Mutations in a nanobody designed against a Brevundimonas DUF4259 protein

The starting design was a nanobody (VHH) that lay across helices and neighbouring loops of its target, a DUF4259 domain-containing protein from Brevundimonas. All structures and effects on binding described here are a model's predictions, plausible but unmeasured.

Target sequence: MMGTWGLAAFENDDAVDLGYEIEEGGWTVATRAMAKVILKFGYLEAPDSQRGVAAATLVAAKRRPDVVDLSPEVAILRDLLPPPPPFSAQLARLTLNRVMRRSELQELWAESPELDEWRAETSKGLQAL

Starting nanobody sequence: QVQLQESGGGLVQAGGSLRLSCTTSGFDLSGYALSWFRQAPGEEREFVGAILDFVDVPDYADSVKGRFTISRDNAKNTFYLQMNSLKTEDTAVYYCAAIDAWTYTYLQDFQYWGQGTQVTVSS

Backbone model:
């Protein structure tokens, strides 16, 4: 999978780019990324899926840093952000479930032997929400 | 009994504006995606845009981005489609629709539909 080097939410180019955008624009950027995933009519493509998973995982890590591990750079971003908007946990749960249920990202992982590991890694976010 | 009712359609000149309303009754909108679709004669229904009831961040089809705006007023159980810079290709019957956000993916997933309101854009 091009631009992806691991199973974790921020181990891909789309997520890293979103992290920089969130650094500049805060939770509004994360909220838009998640809403775009949930509201996508039809086929949900991998770049938007990766951004949605990253945003949702960041919400989860803000709530339960003991459950959701992040790279040092993303952990610094998490710690600098204010508390997310009150709707964020619900939005994050919907986002992670939509991506894991039906998305190009899920289809790409299903073509590899790592689908179950990816679902397990991504589900750490659901545990924290 | 769940009902959706569109209003505000009509005849408008190209370049003009209209605002459509969709009033909902018979259910709690909590956790729903609220959407606008349109259908021109001989065409399939086309997604226009959607909004979640609990987040004020709508999404739009590329063909309407920058011209159309979705908003909601939960106190009035109403959501809106503000259509600006209208083009003749925007001529269609416009439908509002609602679906539990958990299941939102494709057209067949939508549970509740309005009866439609005609928008006609003349050149």
């Amino acid at each position: 999978m091009m631009g992806t080097w691991g199973l974790a939410a921020f181990e891909n180019d789309d997520a890293v780019d979103l992290g920089y955008e969130i650094e500049e624009g805060g939770w509004t950027v994360a909220t838009r990324a998640m809403a775009k995933v949930i509201l996508k009519f039809g086929y949900l493509e991998a770049p938007d899926s990766q951004r949605g998973v990253a945003a949702a995982t960041l919400v989860a890590a803000k709530r339960r840093p003991d459950v959701v591990d992040l790279s040092p750079e993303v952990a610094i971003l998490r710690d600098l952000l204010p508390p997310p908007p009150p709707f964020s946990a619900q939005l994050a749960r919907l986002t992670l479930n939509r991506v894991m249920r039906r998305s190009e990202l899920q289809e790409l992982w299903a073509e590899s032997p790592e689908l179950d590991e990816w679902r397990a890694e991504t589900s750490k976010g659901l545990q924290a929400l | 009994q769940v009902q959706l009712q569109e209003s505000g359609g009509g005849l408008v000149q190209a370049g003009g504006s209209l605002r459509l309303s969709c009033t909902t009754s018979g259910f709690d909108l909590s956790g729903y995606a609220l959407s606008w679709f349109r259908q021109a004669p001989g065409e399939e229904r086309e997604f226009v845009g959607a909004i979640l009831d609990f987040v004020d961040v709508p999404d739009y089809a590329d063909s309407v981005k920058g011209r159309f705006t979705i908003s909601r007023d939960n106190a009035k159980n109403t959501f809106y489609l503000q259509m600006n810079s209208l083009k003749t290709e925007d001529t269609a019957v416009y439908y509002c629709a609602a679906i539990d956000a958990w299941t939102y993916t494709y057209l067949q997933d939508f549970q509740y539909w309005g009866q439609g309101t005609q928008v006609t854009v003349s050149s």

Residues are numbered sequentially along each chain, without an antibody scheme. In the binder's CDR2, Phe54 and Val55 rested on the target around Phe87 and Leu91, while Leu52 and Asp59 met target Leu39. In CDR3, Trp102 lay against target Leu94 and Asn97, Tyr104 ran along Ile38 to Phe41, and Thr105 formed a backbone hydrogen bond with Gly42. The target's Phe41 sat among the binder's framework residues Phe37 and Phe47 and CDR3 residues Leu107 and Phe110.

When Phe110Val was introduced, the nanobody became a tighter predicted partner. The original ring had touched target Phe41, whereas the smaller valine made no lasting target contact. Losing a contact does not explain the gain, although crowding around Phe41 may have eased. This mutant became the baseline, the best design so far and the parent of subsequent mutants.

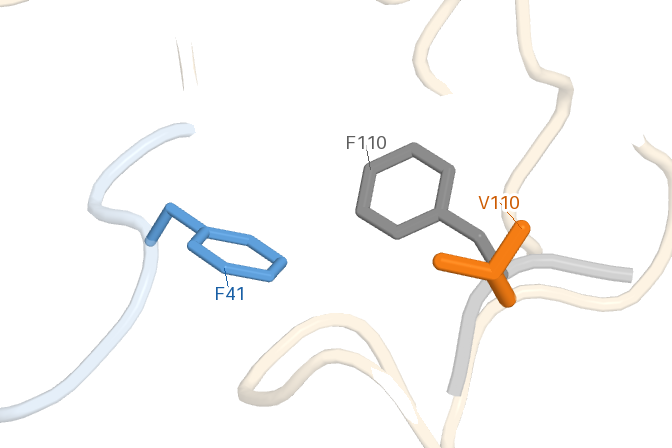
Phe110Val beside target Phe41, with the old side chain in gray, the new in orange and the target in blue. The close-ups each come from a single predicted structure, whose polar contacts are dashed; the text counts only contacts that most of the models share.

The Val57Ile/Leu107Pro/Gln108Asn mutant was compared with the baseline, and its predicted binding was judged far worse. In CDR2, Ile57 exchanged target Ala35 for Thr31. In CDR3, Pro107 kept target Phe41 and added Gly42, while residue 108 remained without a stable contact. Binder Tyr104 lost its packing and hydrogen bond with target Leu39, suggesting that CDR3 had been displaced.

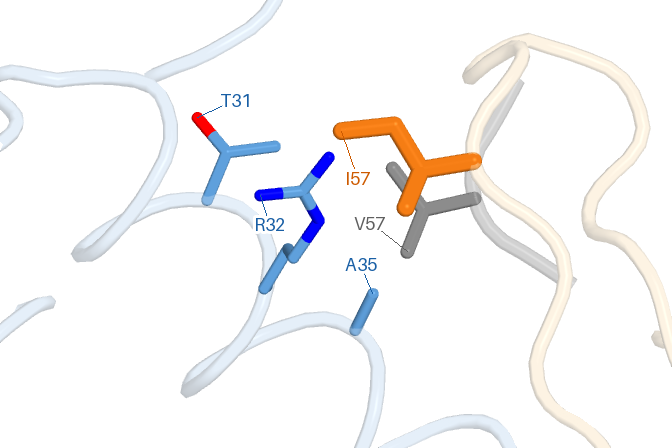
Val57Ile with target Thr31, Arg32 and Ala35.

Val55Thr/Leu107Pro was expected to bind much more loosely than the baseline. The more polar Thr55 gave up target Leu91 for Thr31, and Pro107 spread from Phe41 onto Leu39 and Lys40. Binder Tyr104 again lost its hydrogen bond to Leu39, and binder Lys65 approached the like-charged target Lys36. Any of these changes could have contributed.

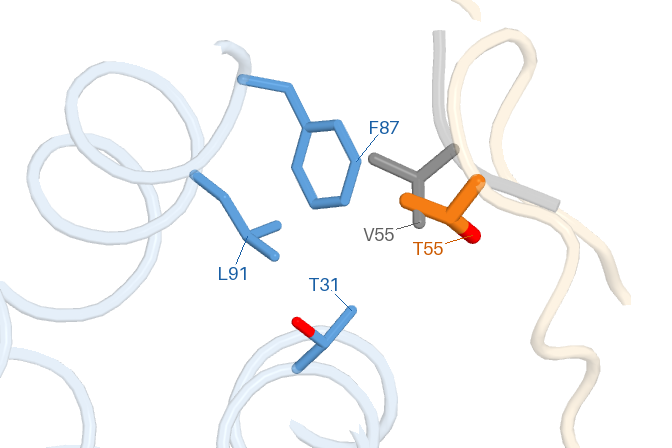
Val55Thr with target Thr31, Phe87 and Leu91.

Gly31Phe/Leu107Pro was tried, and modelled binding dropped sharply. In CDR1, Phe31 settled against target Gln90, which glycine had only grazed, but binder Phe54 lost that same partner. Pro107 retained target Phe41, while binder Ala101 left Leu94. Proline, which restricts the backbone, was common to this mutant and the previous two and was therefore the likeliest cause.

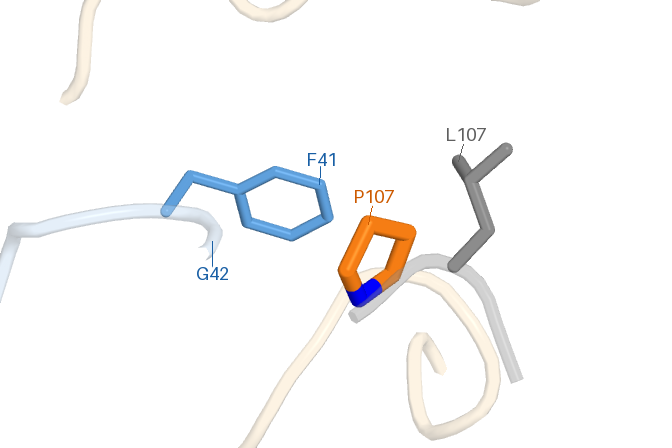
Leu107Pro with target Phe41 and Gly42.

With Gly31Phe/Val57Ile/Tyr106Asp built in, predicted affinity was essentially unchanged. Phe31 again replaced Phe54 on target Gln90, and Ile57 added Thr31. In CDR3, Asp106 surrendered the tyrosine's contacts with target Gly42 and Arg102 and merely brushed Phe41. Binder Tyr104 left target Leu39 but reached Arg102, and Thr103 gained a backbone hydrogen bond to Arg101, so gains may have offset losses. The baseline was retained.

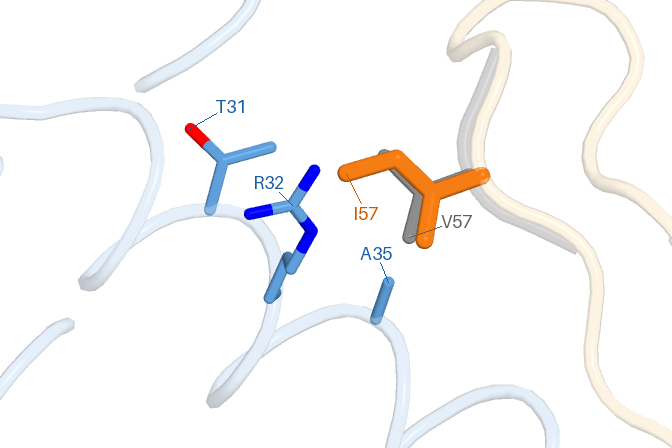
Val57Ile shown against target Thr31, Arg32 and Ala35.

Set against the baseline, Gly31Phe/Thr105Pro/Gln108Asn was judged about equivalent in computed binding and was not adopted. Phe31 met target Gln90, and Asn108 found no regular partner. Pro105 exchanged target Arg102 for packing on Phe41, Gly42 and Arg98, and preserved the backbone hydrogen bond with Gly42. This perhaps compensated for the loss of binder Tyr104's hydrogen bond to Arg98 and binder Asp109's salt bridge to Arg102.

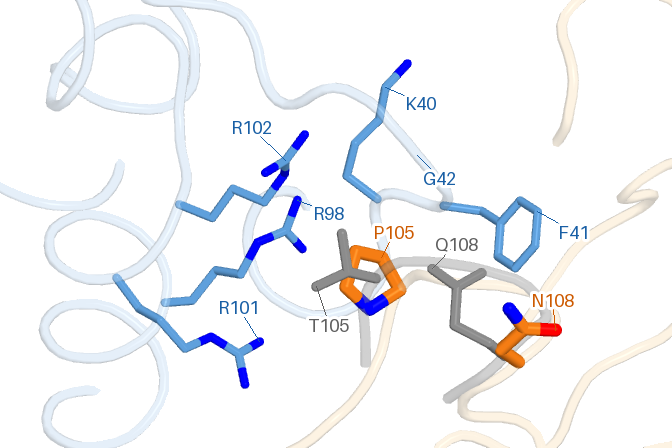
Thr105Pro/Gln108Asn with target residues including Phe41, Gly42, Arg98 and Arg102.

For Leu107Tyr, the prediction was a far looser binder than the baseline. Tyrosine still touched target Phe41 and also reached Gly42, but binder Thr105 lost its backbone hydrogen bond with Gly42, and Ala101 lost target Leu94. The larger ring was apparently accommodated at the expense of the surrounding loop.

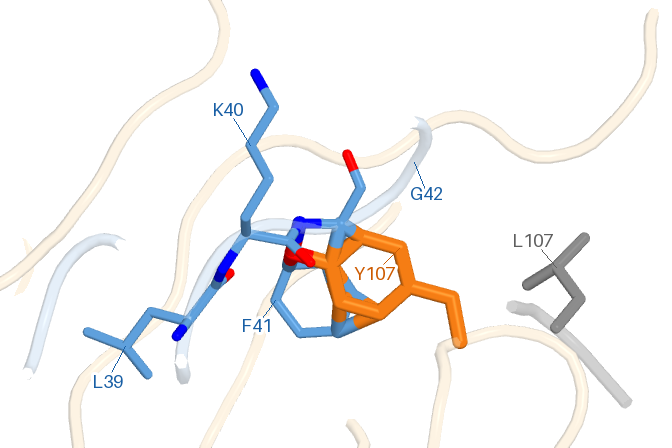
Leu107Tyr with target Leu39, Lys40, Phe41 and Gly42.

On trying Val55Thr/Tyr106Asp/Leu107Pro, binding fell steeply according to the model. The original side chains had covered target Phe87 and Leu91 at one site and Phe41, Gly42 and Arg102 at another. The mutant could not be placed reliably, so its contacts offered no explanation, although disturbing both sites together may have been too costly.

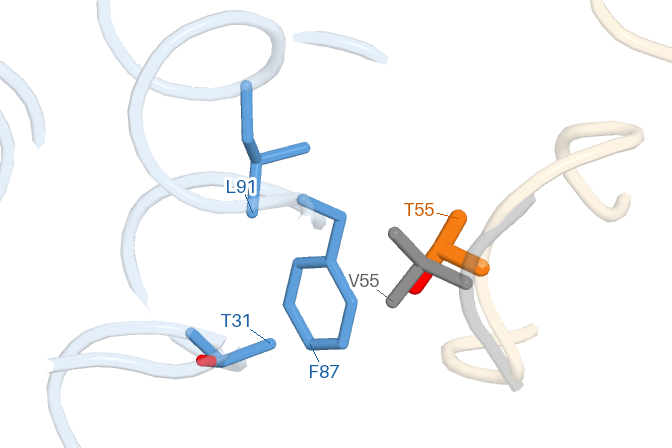
Val55Thr, overlaid on the baseline pose, with target Thr31, Phe87 and Leu91.

Engineering Asp59Pro into the nanobody made it a much weaker predicted partner. The aspartate had rested against target Leu39, and no dependable arrangement emerged for the proline mutant. Proline lacks a backbone amide hydrogen and may have distorted this end of CDR2.

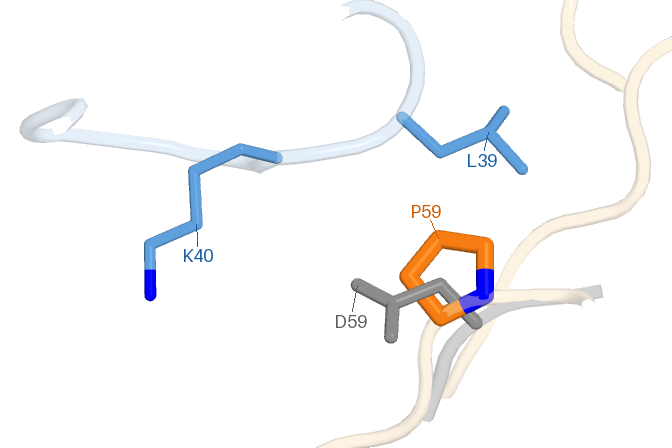
Asp59Pro, overlaid on the baseline pose, with target Leu39 and Lys40.

The Pro58Thr mutant was judged far worse than the baseline in predicted binding. Both residues only skimmed target Leu39, yet nearby binder Val55 lost target Leu91 and Val57 lost Arg32. The original proline probably held CDR2 in a shape that let its neighbours reach the target.

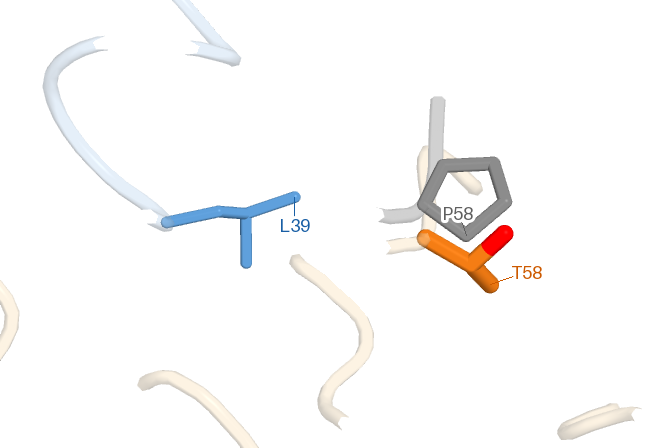
Pro58Thr beside target Leu39.

Leu107Pro/Gln108Asn was expected to bind more loosely than the baseline. Pro107 no longer held target Phe41, and Asn108 made only glancing contact with Gly42 and Arg102. Binder Tyr106 gained a hydrogen bond to the Arg102 backbone, but Trp102 lost its hold on target Asn97 and Arg101. Every mutant containing Pro107 had thus fared poorly, although that mutation was never examined alone.

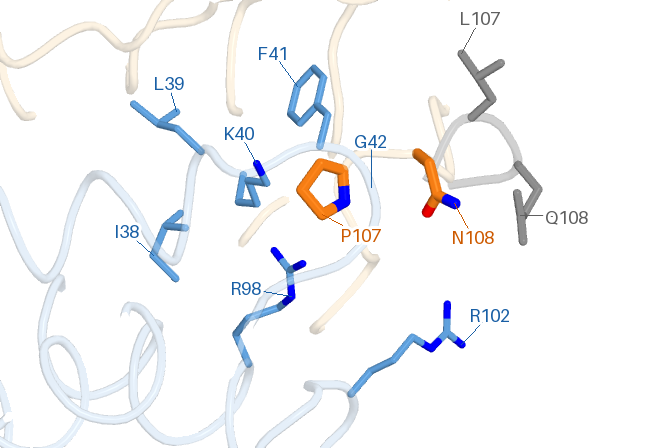
Leu107Pro/Gln108Asn near target Phe41, Gly42 and Arg102, with the baseline binder overlaid on the new pose.

Ala33Val/Val55His/Thr105Tyr was tried, and modelled binding rose. In CDR1, Val33 pressed on target Leu39, which alanine had scarcely reached. His55 kept target Phe87 and Leu91 and added Thr31. Tyr105 preserved the backbone bond with target Gly42 and lay against Arg98 as well as Arg102, in keeping with the tendency of aromatic rings to pack against arginine. Together these gains seemingly outweighed losses that included binder Asp109's salt bridge, and all three mutations entered the baseline.

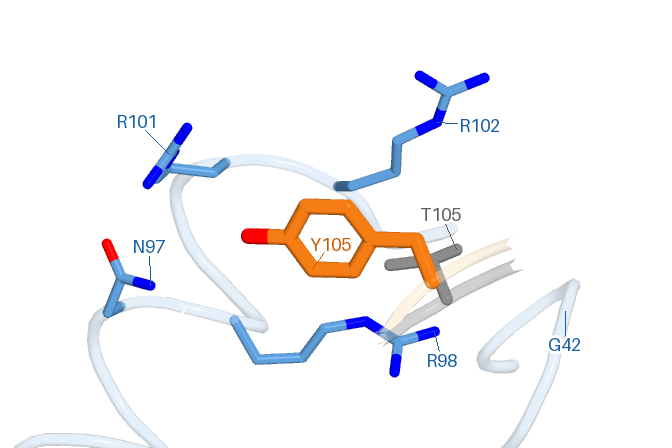
Thr105Tyr with target Gly42, Asn97, Arg98, Arg101 and Arg102.

With Ala50Tyr introduced, the nanobody was predicted to be a far looser partner. This CDR2 alanine had lain just within reach of target Leu39, and the mutant yielded no trustworthy complex. There may simply have been no room for an aromatic ring.

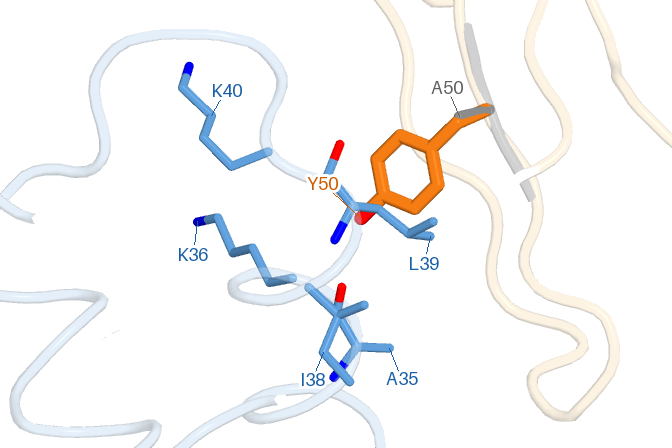
Ala50Tyr, overlaid on the baseline pose, with target residues including Ile38, Leu39 and Lys40.

When Ile51Arg/Asp59Phe was compared with the baseline, its computed binding was much worse. Both original CDR2 residues had bordered target Leu39, Ile51 only lightly, and the mutant's position was too uncertain to assign contacts. Either the new charge at 51 or the added bulk at 59 could have disrupted CDR2.

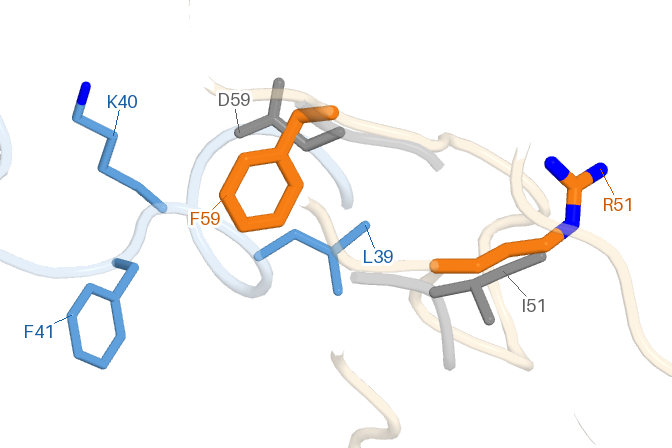
Ile51Arg/Asp59Phe, overlaid on the baseline pose, with target Leu39, Lys40 and Phe41.

Ser30Leu/Tyr106Asp was expected to bind more tightly than the baseline. Neither serine nor leucine at CDR1 position 30 engaged the target consistently, and Asp106 again traded Gly42 and Arg102 for a faint touch on Phe41. Elsewhere, binder Val57 regained target Ala35, Trp102 recovered its backbone bond to Arg101 and Tyr104 gained Ile38, although His55 lost Phe87. A negative charge might suit the nearby target arginines, but earlier mutants carrying Asp106 had brought no improvement, so neither mutation could be credited alone. Both were carried forward.

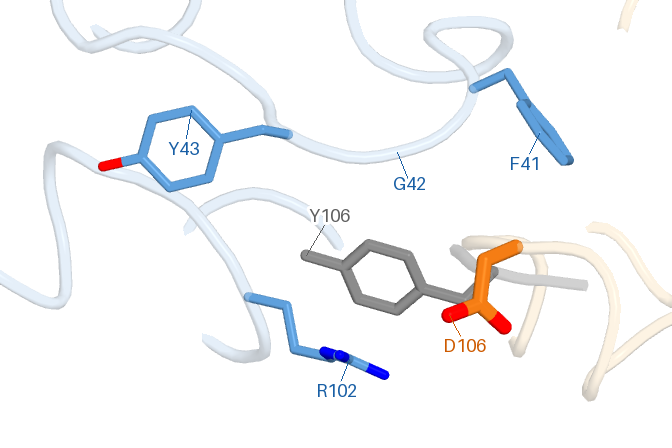
Tyr106Asp with target Phe41, Gly42, Tyr43 and Arg102.

His55Thr/Pro58Thr/Ala101Leu was tried, and binding declined in the model. Thr55 lost target Leu91 and only grazed Thr31, while residue 58 stayed at the edge of Leu39. In CDR3, Leu101 kept target Leu94 and added a backbone hydrogen bond to Gln90. The nanobody shifted, gaining a salt bridge from its Asp59 to target Lys40 but drawing Phe54 off Gln90 and Leu94. The new polar contacts apparently did not repay the lost packing, and the baseline stood.

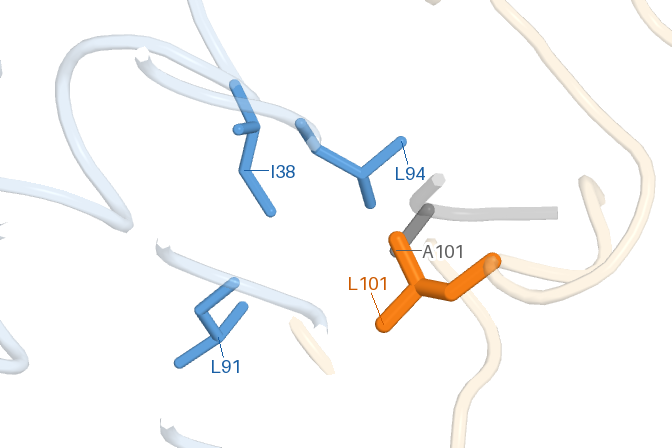
Ala101Leu near target Ile38, Leu91 and Leu94, with the baseline binder overlaid on the new pose.

The best design overall was Ser30Leu/Ala33Val/Val55His/Thr105Tyr/Tyr106Asp/Phe110Val. It was predicted to bind far better than the starting nanobody, and its interface was modelled with confidence.

Final nanobody sequence: QVQLQESGGGLVQAGGSLRLSCTTSGFDLLGYVLSWFRQAPGEEREFVGAILDFHDVPDYADSVKGRFTISRDNAKNTFYLQMNSLKTEDTAVYYCAAIDAWTYYDLQDVQYWGQGTQVTVSS

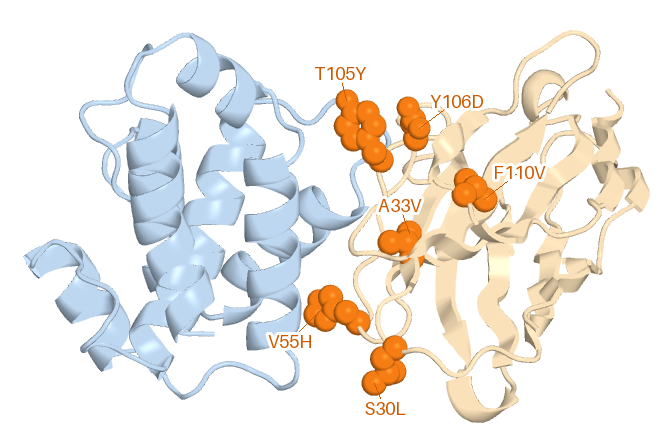
The final complex, with the target in pale blue, the binder in pale orange and the mutated side chains as orange spheres.

Taken together, the predictions favoured a binder that covered two largely hydrophobic patches on the target. At the first, target Phe41 was held by the binder's aromatic Phe37 and Phe47 and aliphatic Leu107, while target Leu39 was met by Val33, Leu52, Asp59 and the hydrogen-bonding Tyr104. At the second, spanning target Phe87, Leu91 and Leu94, the binder supplied the rings of Phe54, His55 and Trp102 and the small Ala101. Backbone hydrogen bonds tied CDR3 to target Gly42, Asn97 and Arg101, and binder Tyr105 offered an aromatic face to Arg98 and Arg102. Among the retained mutations, only valine in place of phenylalanine at 110 was favoured in isolation, and the rest were supported as groups.

The predictions also favoured keeping the binder's Ala50 small and preserving Pro58, although neither made much contact. They argued against proline or tyrosine at 107 and proline at 59 and, from combinations only, against threonine at 55 and the pairing of Arg51 with Phe59. Added bulk appeared useful only where CDR2 and CDR3 could stay seated on both patches.